Q: The target is a nuclear transport factor 2 family protein from Roseobacteraceae, and the binder is a nanobody, numbered sequentially rather than by an antibody scheme.

Target: MEQRTEVVYRYIRALNESDLNTISDLFSDTVVALDPVGTKRIDGRAALLEFFKNGPFTRSIHAELEGQVRLAGNSAAFAFIAHSDGKEMHIIDVFEFDEHNQIAKLLAYWSNANVVNLD

Starting nanobody: QVQLQESGGGLVQAGGSLRLSCAASGSGVRIRTVTWYRQAPGKQREWVATMYRFGYILYASSVEGRFTLSRDNAKNTVYLQMNSLKPEDTAVYYCNLFQNGKKYWGQGTQVTVSS

Computed backbone of the complex, before any changes:
Amino acid sequence: MEQRTEVVYRYIRALNESDLNTISDLFSDTVVALDPVGTKRIDGRAALLEFFKNGPFTRSIHAELEGQVRLAGNSAAFAFIAHSDGKEMHIIDVFEFDEHNQIAKLLAYWSNANVVNLD
Amino acid sequence: QVQLQESGGGLVQAGGSLRLSCAASGSGVRIRTVTWYRQAPGKQREWVATMYRFGYILYASSVEGRFTLSRDNAKNTVYLQMNSLKPEDTAVYYCNLFQNGKKYWGQGTQVTVSS
């Protein structure tokens, strides 16, 4: 029973249900998100909610975990495939948690090289 | 293509139990993430529970402690054991499976809980 593993599964469900309330609950007020790393930086929970509302949650998403959630230090790393709009994105996320087990940093690793068109 | 069939619904007295089944069939079926939803007449569909690929399960707070998901991989079937049923559990219950870029739904099974 790992609280941080549960956070990852709640995040995956939130993606699949376009659940902004769960996103708000899981992330620190001062979260920093790099999604993807090297391209886009989002600072703060309010900006992160706008990012989801105006981007990913404007379409149907289905995320499936690949392998186990890996826990180390104050971090969780996990791989998943996100399906949306006839495309398949292969993503690795890293969460860094604060002392309250909220997500303080999100690092999303993907690029166009990791997008597969299904049609 | 994947086909889902729910079964096990019926009429039950409050406090009783039912076991719903969601059987998956079709070529290349892989049960990874399975979700149960329910919908009462005139209401929005409500999330009930999700079983993830490696056996991790999340329940809605309204059913936690009363409902239990399990699976039988040999039969490609997921079960929803519903105990301590209440009238507010009355709904059509649907299972959902995602595979090959597509969501698959069953036809639903009616659960009616009388007071």

How does it sit?

A: Its CDR2 residues Tyr52, Tyr56 and Leu58 gather around Tyr9 on a target helix, and framework residues Trp47 and Tyr37 meet Arg13 and Glu17 on that helix. Nanobody Phe54 rests on the target's loop residue Gly67. On the target's strands, Glu64 hydrogen-bonds to CDR1's Thr33, while His62 and His83 lie against CDR3's Phe98. All structures and binding effects here are computed, and only experiments could confirm them.

Q: What does T50V do?

A: Predicted affinity increases. Thr50 in CDR2 only grazes the target's Arg13, whereas valine packs against it. Swapping a hydroxyl for a methyl probably suits the hydrocarbon part of the arginine. This mutant becomes the incumbent, the design that subsequent mutations build on.

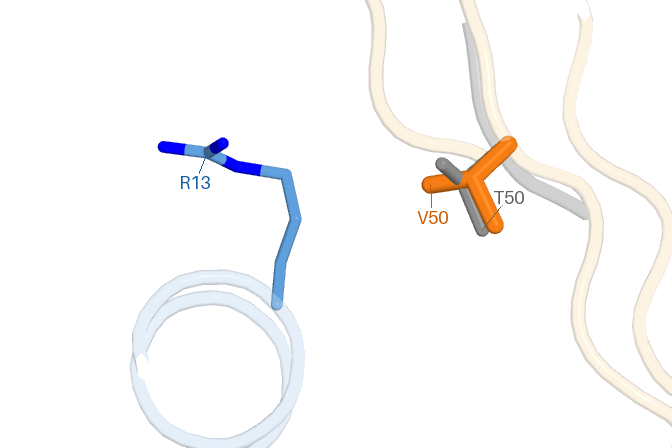
T50V beside target Arg13, with the old side chain gray, the new one orange and target residues blue. Each close-up shows one of several predicted models, with close polar atoms joined by dashes; some don't hold up in repeat predictions, and the text doesn't count them.

Q: And F98L?

A: It ranks about the same. Leucine keeps the target's His62 but trades His83 for Glu64. Nanobody Thr33 loses its hydrogen bond, while the CDR3 backbone forms new ones to target His62 and Glu64, perhaps compensating. Phe98 stays.

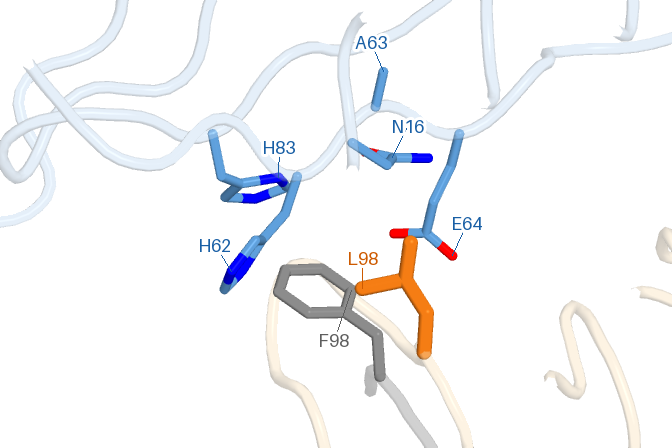
F98L with target His62, Glu64 and His83.

Q: What about G101R, also in CDR3?

A: The modelled interaction gets stronger. Glycine hardly reaches the target's His83, but arginine extends to form a salt bridge with Glu88 and lie against Leu118. Its length and positive charge both seem useful, and it is carried forward.

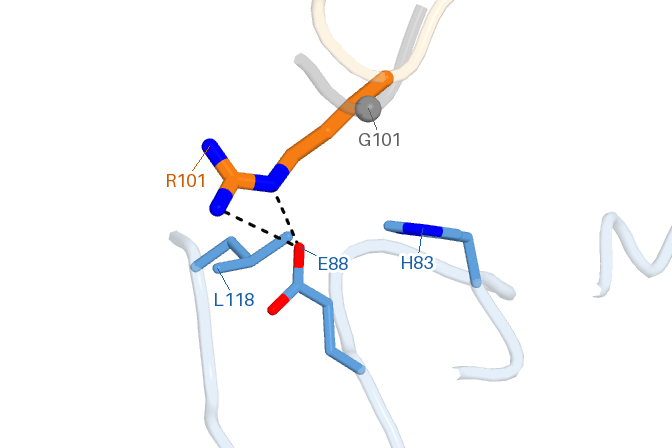
G101R with target His83, Glu88 and Leu118.

Q: How does T33D/F54N fare?

A: It ranks better and becomes the incumbent. Asp33 hydrogen-bonds to the target's His62, where threonine bonded to Glu64, and Glu64 now pairs with nanobody Arg32. Asn54 replaces a ring resting on target Gly67 with hydrogen bonds to that residue's backbone and to Tyr9. Both sites offer polar partners, but neither mutation can be credited alone.

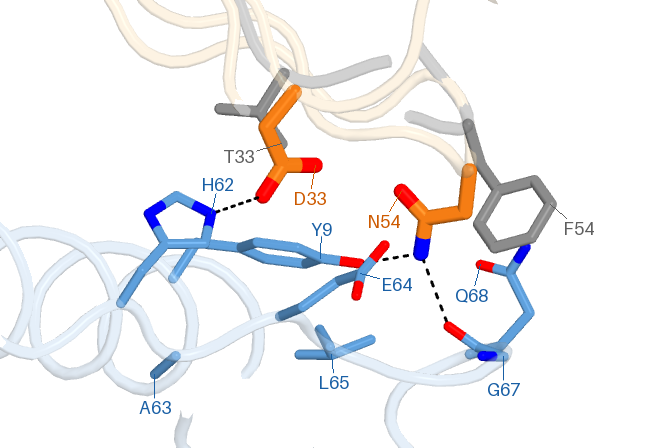
T33D/F54N with target Tyr9, His62, Glu64 and Gly67.

Q: What does F98L do in this background?

A: Predicted affinity decreases sharply, and the mutant cannot be placed reliably on the target. The same mutation was neutral earlier, so the nanobody's ring against target His62 and His83 may matter more now that positions 33, 54 and 101 have changed. Phe98 is kept.

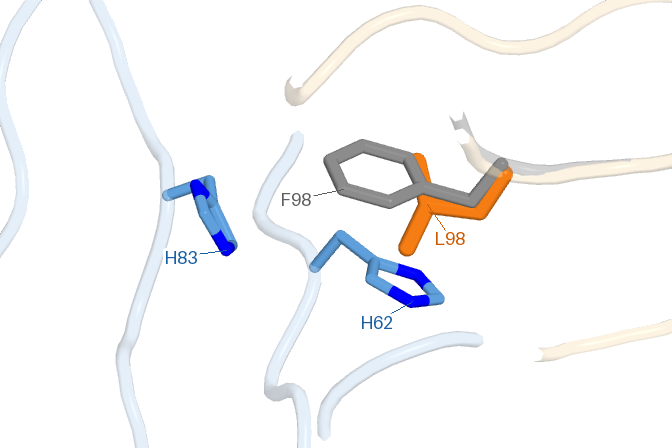
F98L overlaid on the earlier design's pose, with target His62 and His83.

Q: And Y52K, in CDR2?

A: This is expected to hurt badly, and no dependable binding arrangement emerges. The incumbent's Tyr52 lies against the target's Tyr9 and Ile12 and hydrogen-bonds to the Tyr9 backbone. Lysine would remove the ring and bring a charge to that largely nonpolar patch. It is dropped.

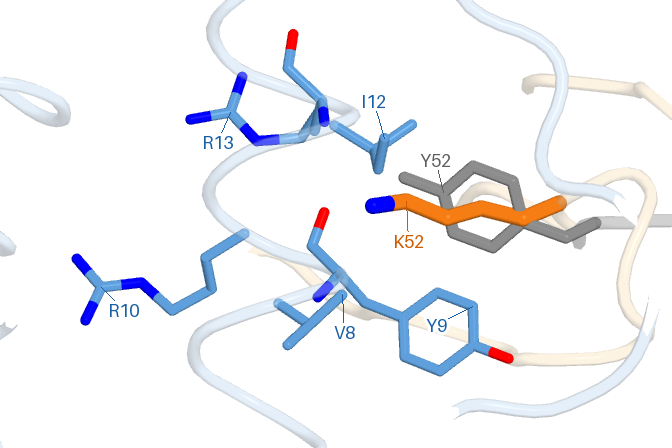
Y52K overlaid on the earlier design's pose, with target Tyr9, Ile12 and Arg13.

Q: What about Y52F?

A: It is predicted to stabilize the complex and is carried forward. Phenylalanine gives up the hydrogen bond but still covers the target's Tyr9 and Ile12, suggesting that the ring is what counts. Elsewhere, nanobody Trp47 gains contact with target Glu17, and the nanobody's Tyr59 backbone and its own Glu64 engage target Arg10, although nanobody Arg32 loses its salt bridge.

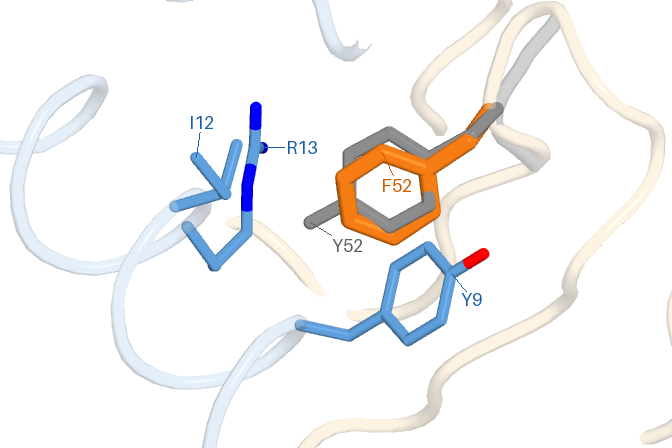
Y52F with target Tyr9, Ile12 and Arg13.

Q: What comes of I31L/I57P?

A: The ranking hardly moves, so the incumbent stands. Neither position, in CDR1 and CDR2 respectively, touches the target consistently before or after. Nanobody Arg32 regains its salt bridge, while Asp33 and Asn54 each lose a hydrogen bond and Phe52 slips off target Ile12.

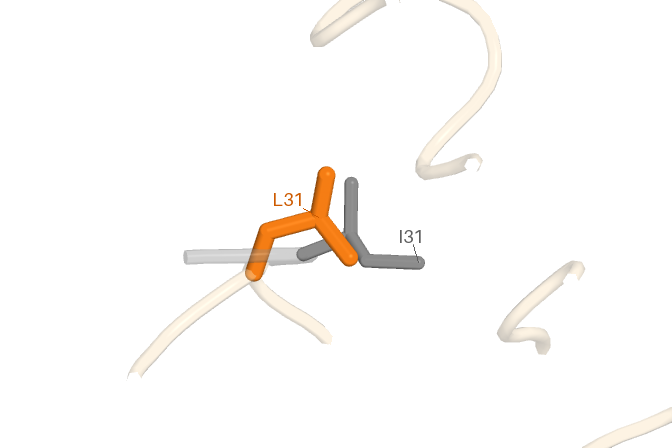
I31L, with no target residue close enough to draw.

Q: And I57P alone?

A: It ranks worse and is set aside. Position 57 still makes no lasting contact, but nanobody Asp33 and Asn54 lose their bonds to target His62 and Gly67. Proline may constrain the CDR2 backbone, though the contacts don't explain why the double mutant fares better.

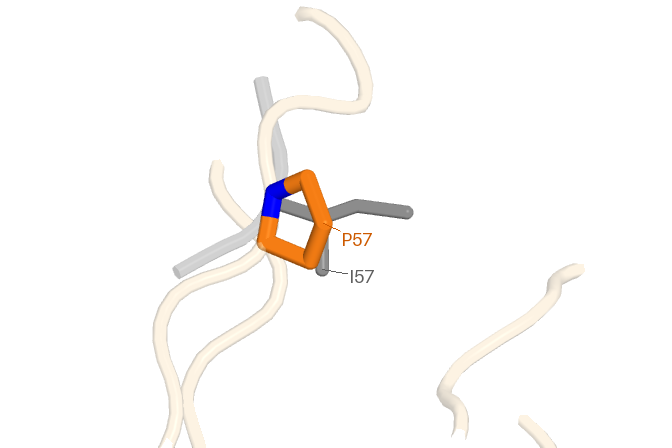
I57P, with no target residue within drawing range.

Q: What does Y56L do?

A: The modelled interaction gets weaker. Leucine still meets the target's Tyr9 and adds Met1, but nearby nanobody Asn54 loses its hold on target Gly67 and Gln68. A flat ring may fit against Tyr9 better than a branched chain. Tyr56 remains.

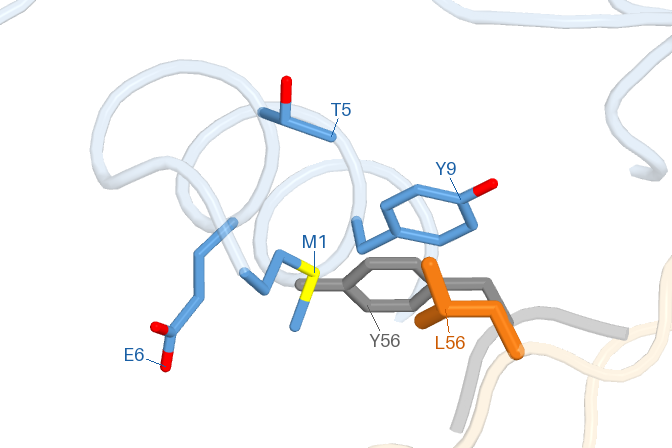
Y56L with target Met1, Glu6 and Tyr9.

Q: How about Y56M/F98S?

A: It is predicted to destabilize the complex severely, leaving no trustworthy placement. The nanobody loses two rings at once, one from target Tyr9 and one from His62 and His83. Their separate costs cannot be told apart, and neither mutation is kept.

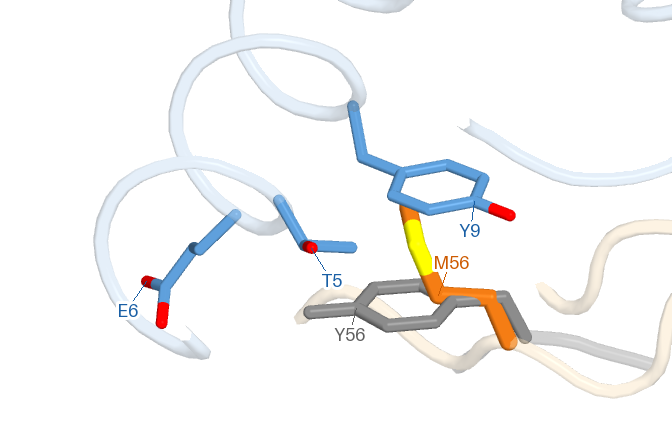
Y56M overlaid on the earlier design's pose, with target Thr5, Glu6 and Tyr9.

Q: And R30S, in CDR1?

A: Predicted affinity is essentially unchanged. Neither arginine nor serine has a regular partner on the target, which probably explains the indifference. The incumbent keeps Arg30.

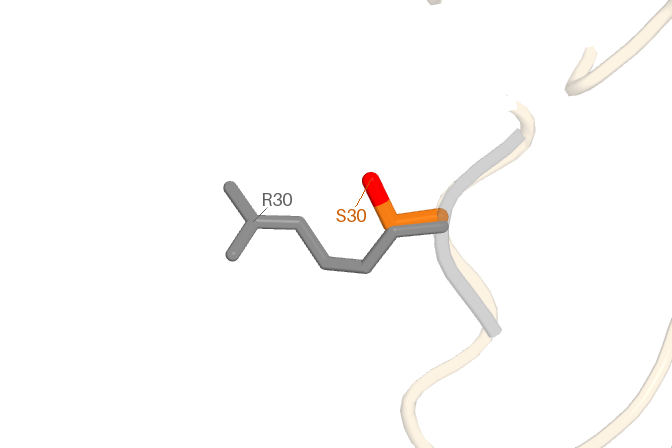
R30S, with no target residue near enough to show.

Q: What happens with T35Q?

A: It is expected to hurt. Threonine in CDR1 just brushes the target's Arg13, and glutamine reaches a hydrogen bond with Glu17. However, nanobody Trp47 loses contact with that glutamate, and Tyr59 loses its backbone bond to target Arg10. The longer side chain may displace more than it adds, so Thr35 stays.

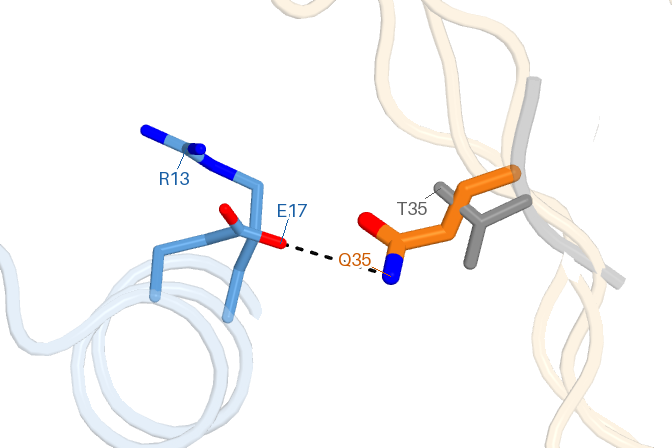
T35Q with target Arg13 and Glu17.

Q: What about F98W?

A: It ranks about level with the incumbent, which stays. Tryptophan covers the target's His62 and His83 as phenylalanine does, while nanobody Trp47 and Asn54 shed some contacts. A larger ring appears tolerated but brings no advantage.

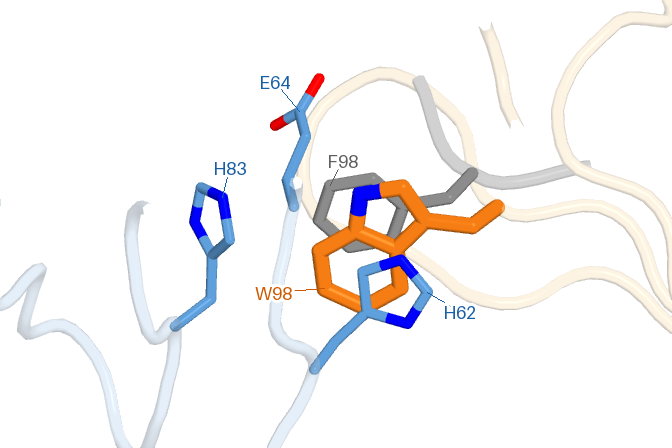
F98W with target His62, Glu64 and His83.

Q: And N54F/R101G?

A: Predicted affinity decreases steeply, and the mutant is discarded. Both positions return to their starting residues. Phe54 rests on the target's Gly67 without asparagine's hydrogen bonds, and Gly101 cannot reach target Glu88 or Leu118. This fits the earlier gains, without showing how the loss divides.

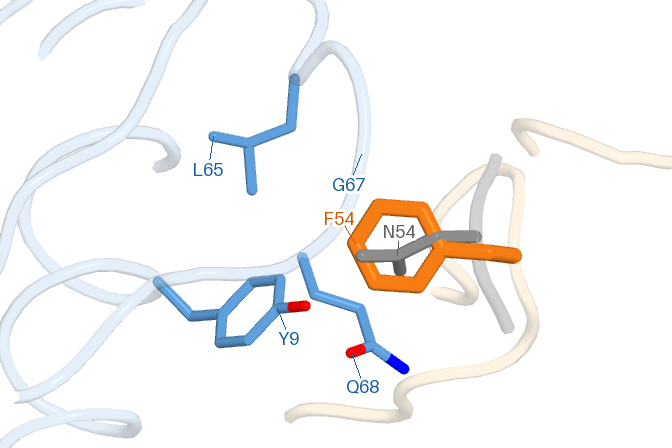
N54F with target Tyr9, Gly67 and Gln68.

Q: How does D33R fare?

A: It ranks far worse, with no reliable model of the complex, so Asp33 stays. The aspartate hydrogen-bonds to the target's His62. Arginine is much longer and oppositely charged, and it may not fit a spot that accepts threonine or aspartate.

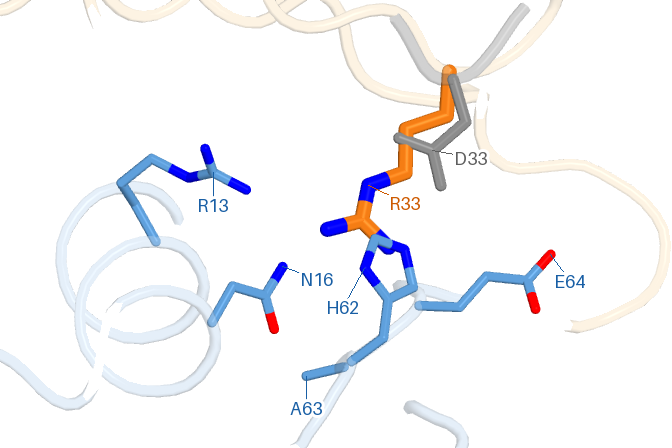
D33R overlaid on the earlier design's pose, with target Arg13, His62 and Glu64.

Q: What does F52M do?

A: The modelled interaction gets much weaker. Methionine keeps the target's Tyr9 but misses Ile12, and nanobody Asn54 lets go of target Gly67 and Gln68. Taken with the lysine mutant, this suggests the site needs an aromatic ring, beyond mere hydrophobicity. Phe52 is retained.

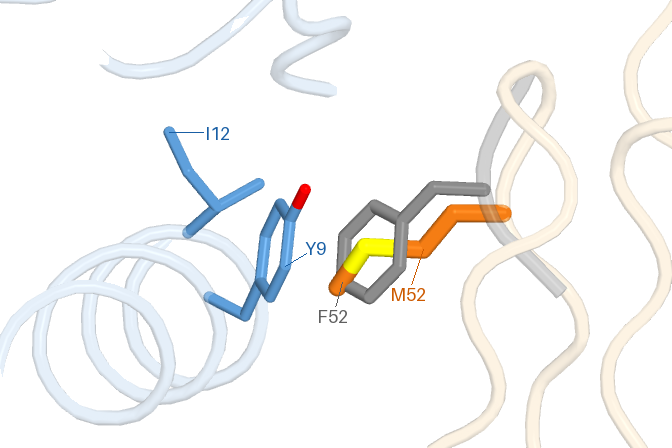
F52M with target Tyr9 and Ile12.

Q: And R101Y?

A: It is predicted to destabilize the complex. Tyrosine touches the target's His83, Glu88 and Leu118, but offers Glu88 a neutral hydrogen bond in place of a salt bridge. The charge pairing probably outweighs the extra packing, though contacts also shift elsewhere. Arg101 stays.

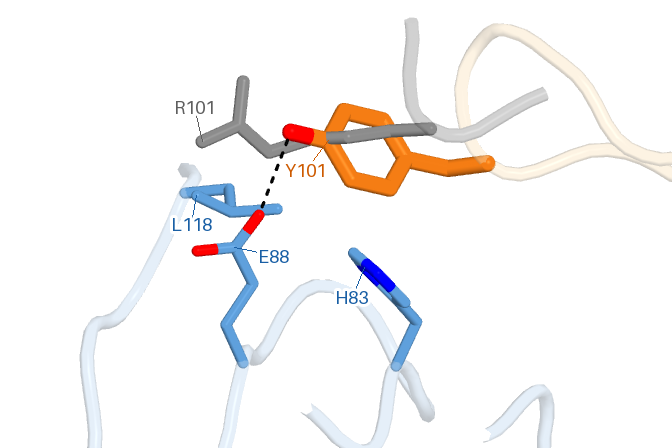
R101Y with target His83, Glu88 and Leu118.

Q: What about F98G?

A: It is expected to hurt greatly and is not kept. Glycine scarcely meets the target's His62 and leaves His83 uncovered, while nanobody Asp33 and Asn54 each lose a hydrogen bond. The ring probably helps seat the surrounding interface.

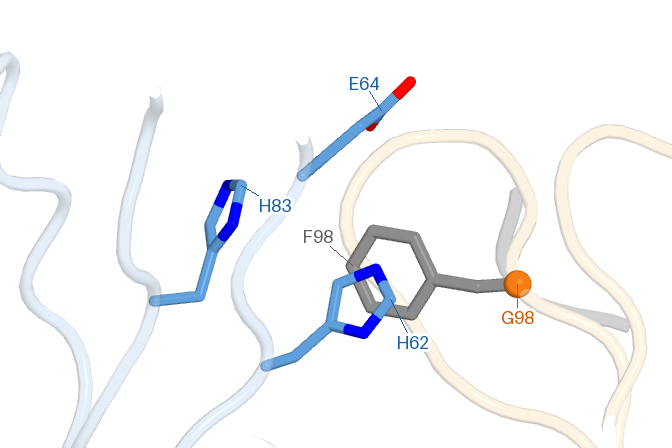
F98G with target His62, Glu64 and His83.

Q: Which design is best overall?

A: The incumbent, T33D/T50V/Y52F/F54N/G101R, which ranks far better than the start and has a confidently predicted interface.

Final nanobody: QVQLQESGGGLVQAGGSLRLSCAASGSGVRIRDVTWYRQAPGKQREWVAVMFRNGYILYASSVEGRFTLSRDNAKNTVYLQMNSLKPEDTAVYYCNLFQNRKKYWGQGTQVTVSS

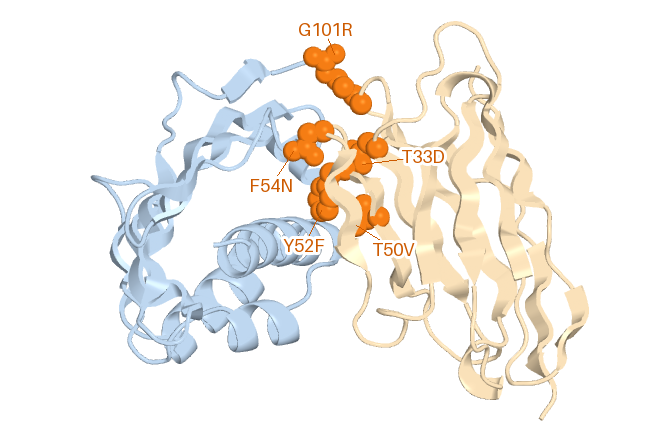
The whole final complex, with the target pale blue, the nanobody pale orange and the changed side chains as orange spheres.

Q: What does this target want from a binder?

A: The predictions favor aromatic packing on two patches. On the helix, binder Phe52 covers target Tyr9 and Ile12, Tyr56 adds another ring against Tyr9, and the small, nonpolar Val50 meets Arg13. On the strands, target His62 and His83 suit phenylalanine or tryptophan at binder position 98.

Around these, the predictions favor matched polar groups: binder Arg101 for target Glu88 and, supported as a pair, Asp33 for His62 with Asn54 for Tyr9 and the Gly67 backbone. Binder Tyr37, Trp47 and Leu58 also line the helix, but their importance is untested.

They disfavor removing the rings at binder positions 52, 56 and 98 in the final design, losing the charge at 101, placing arginine at 33 or glutamine at 35, and introducing proline alone at 57. A new contact can come at the expense of others, so each mutation needs judging across the whole interface and in its current background.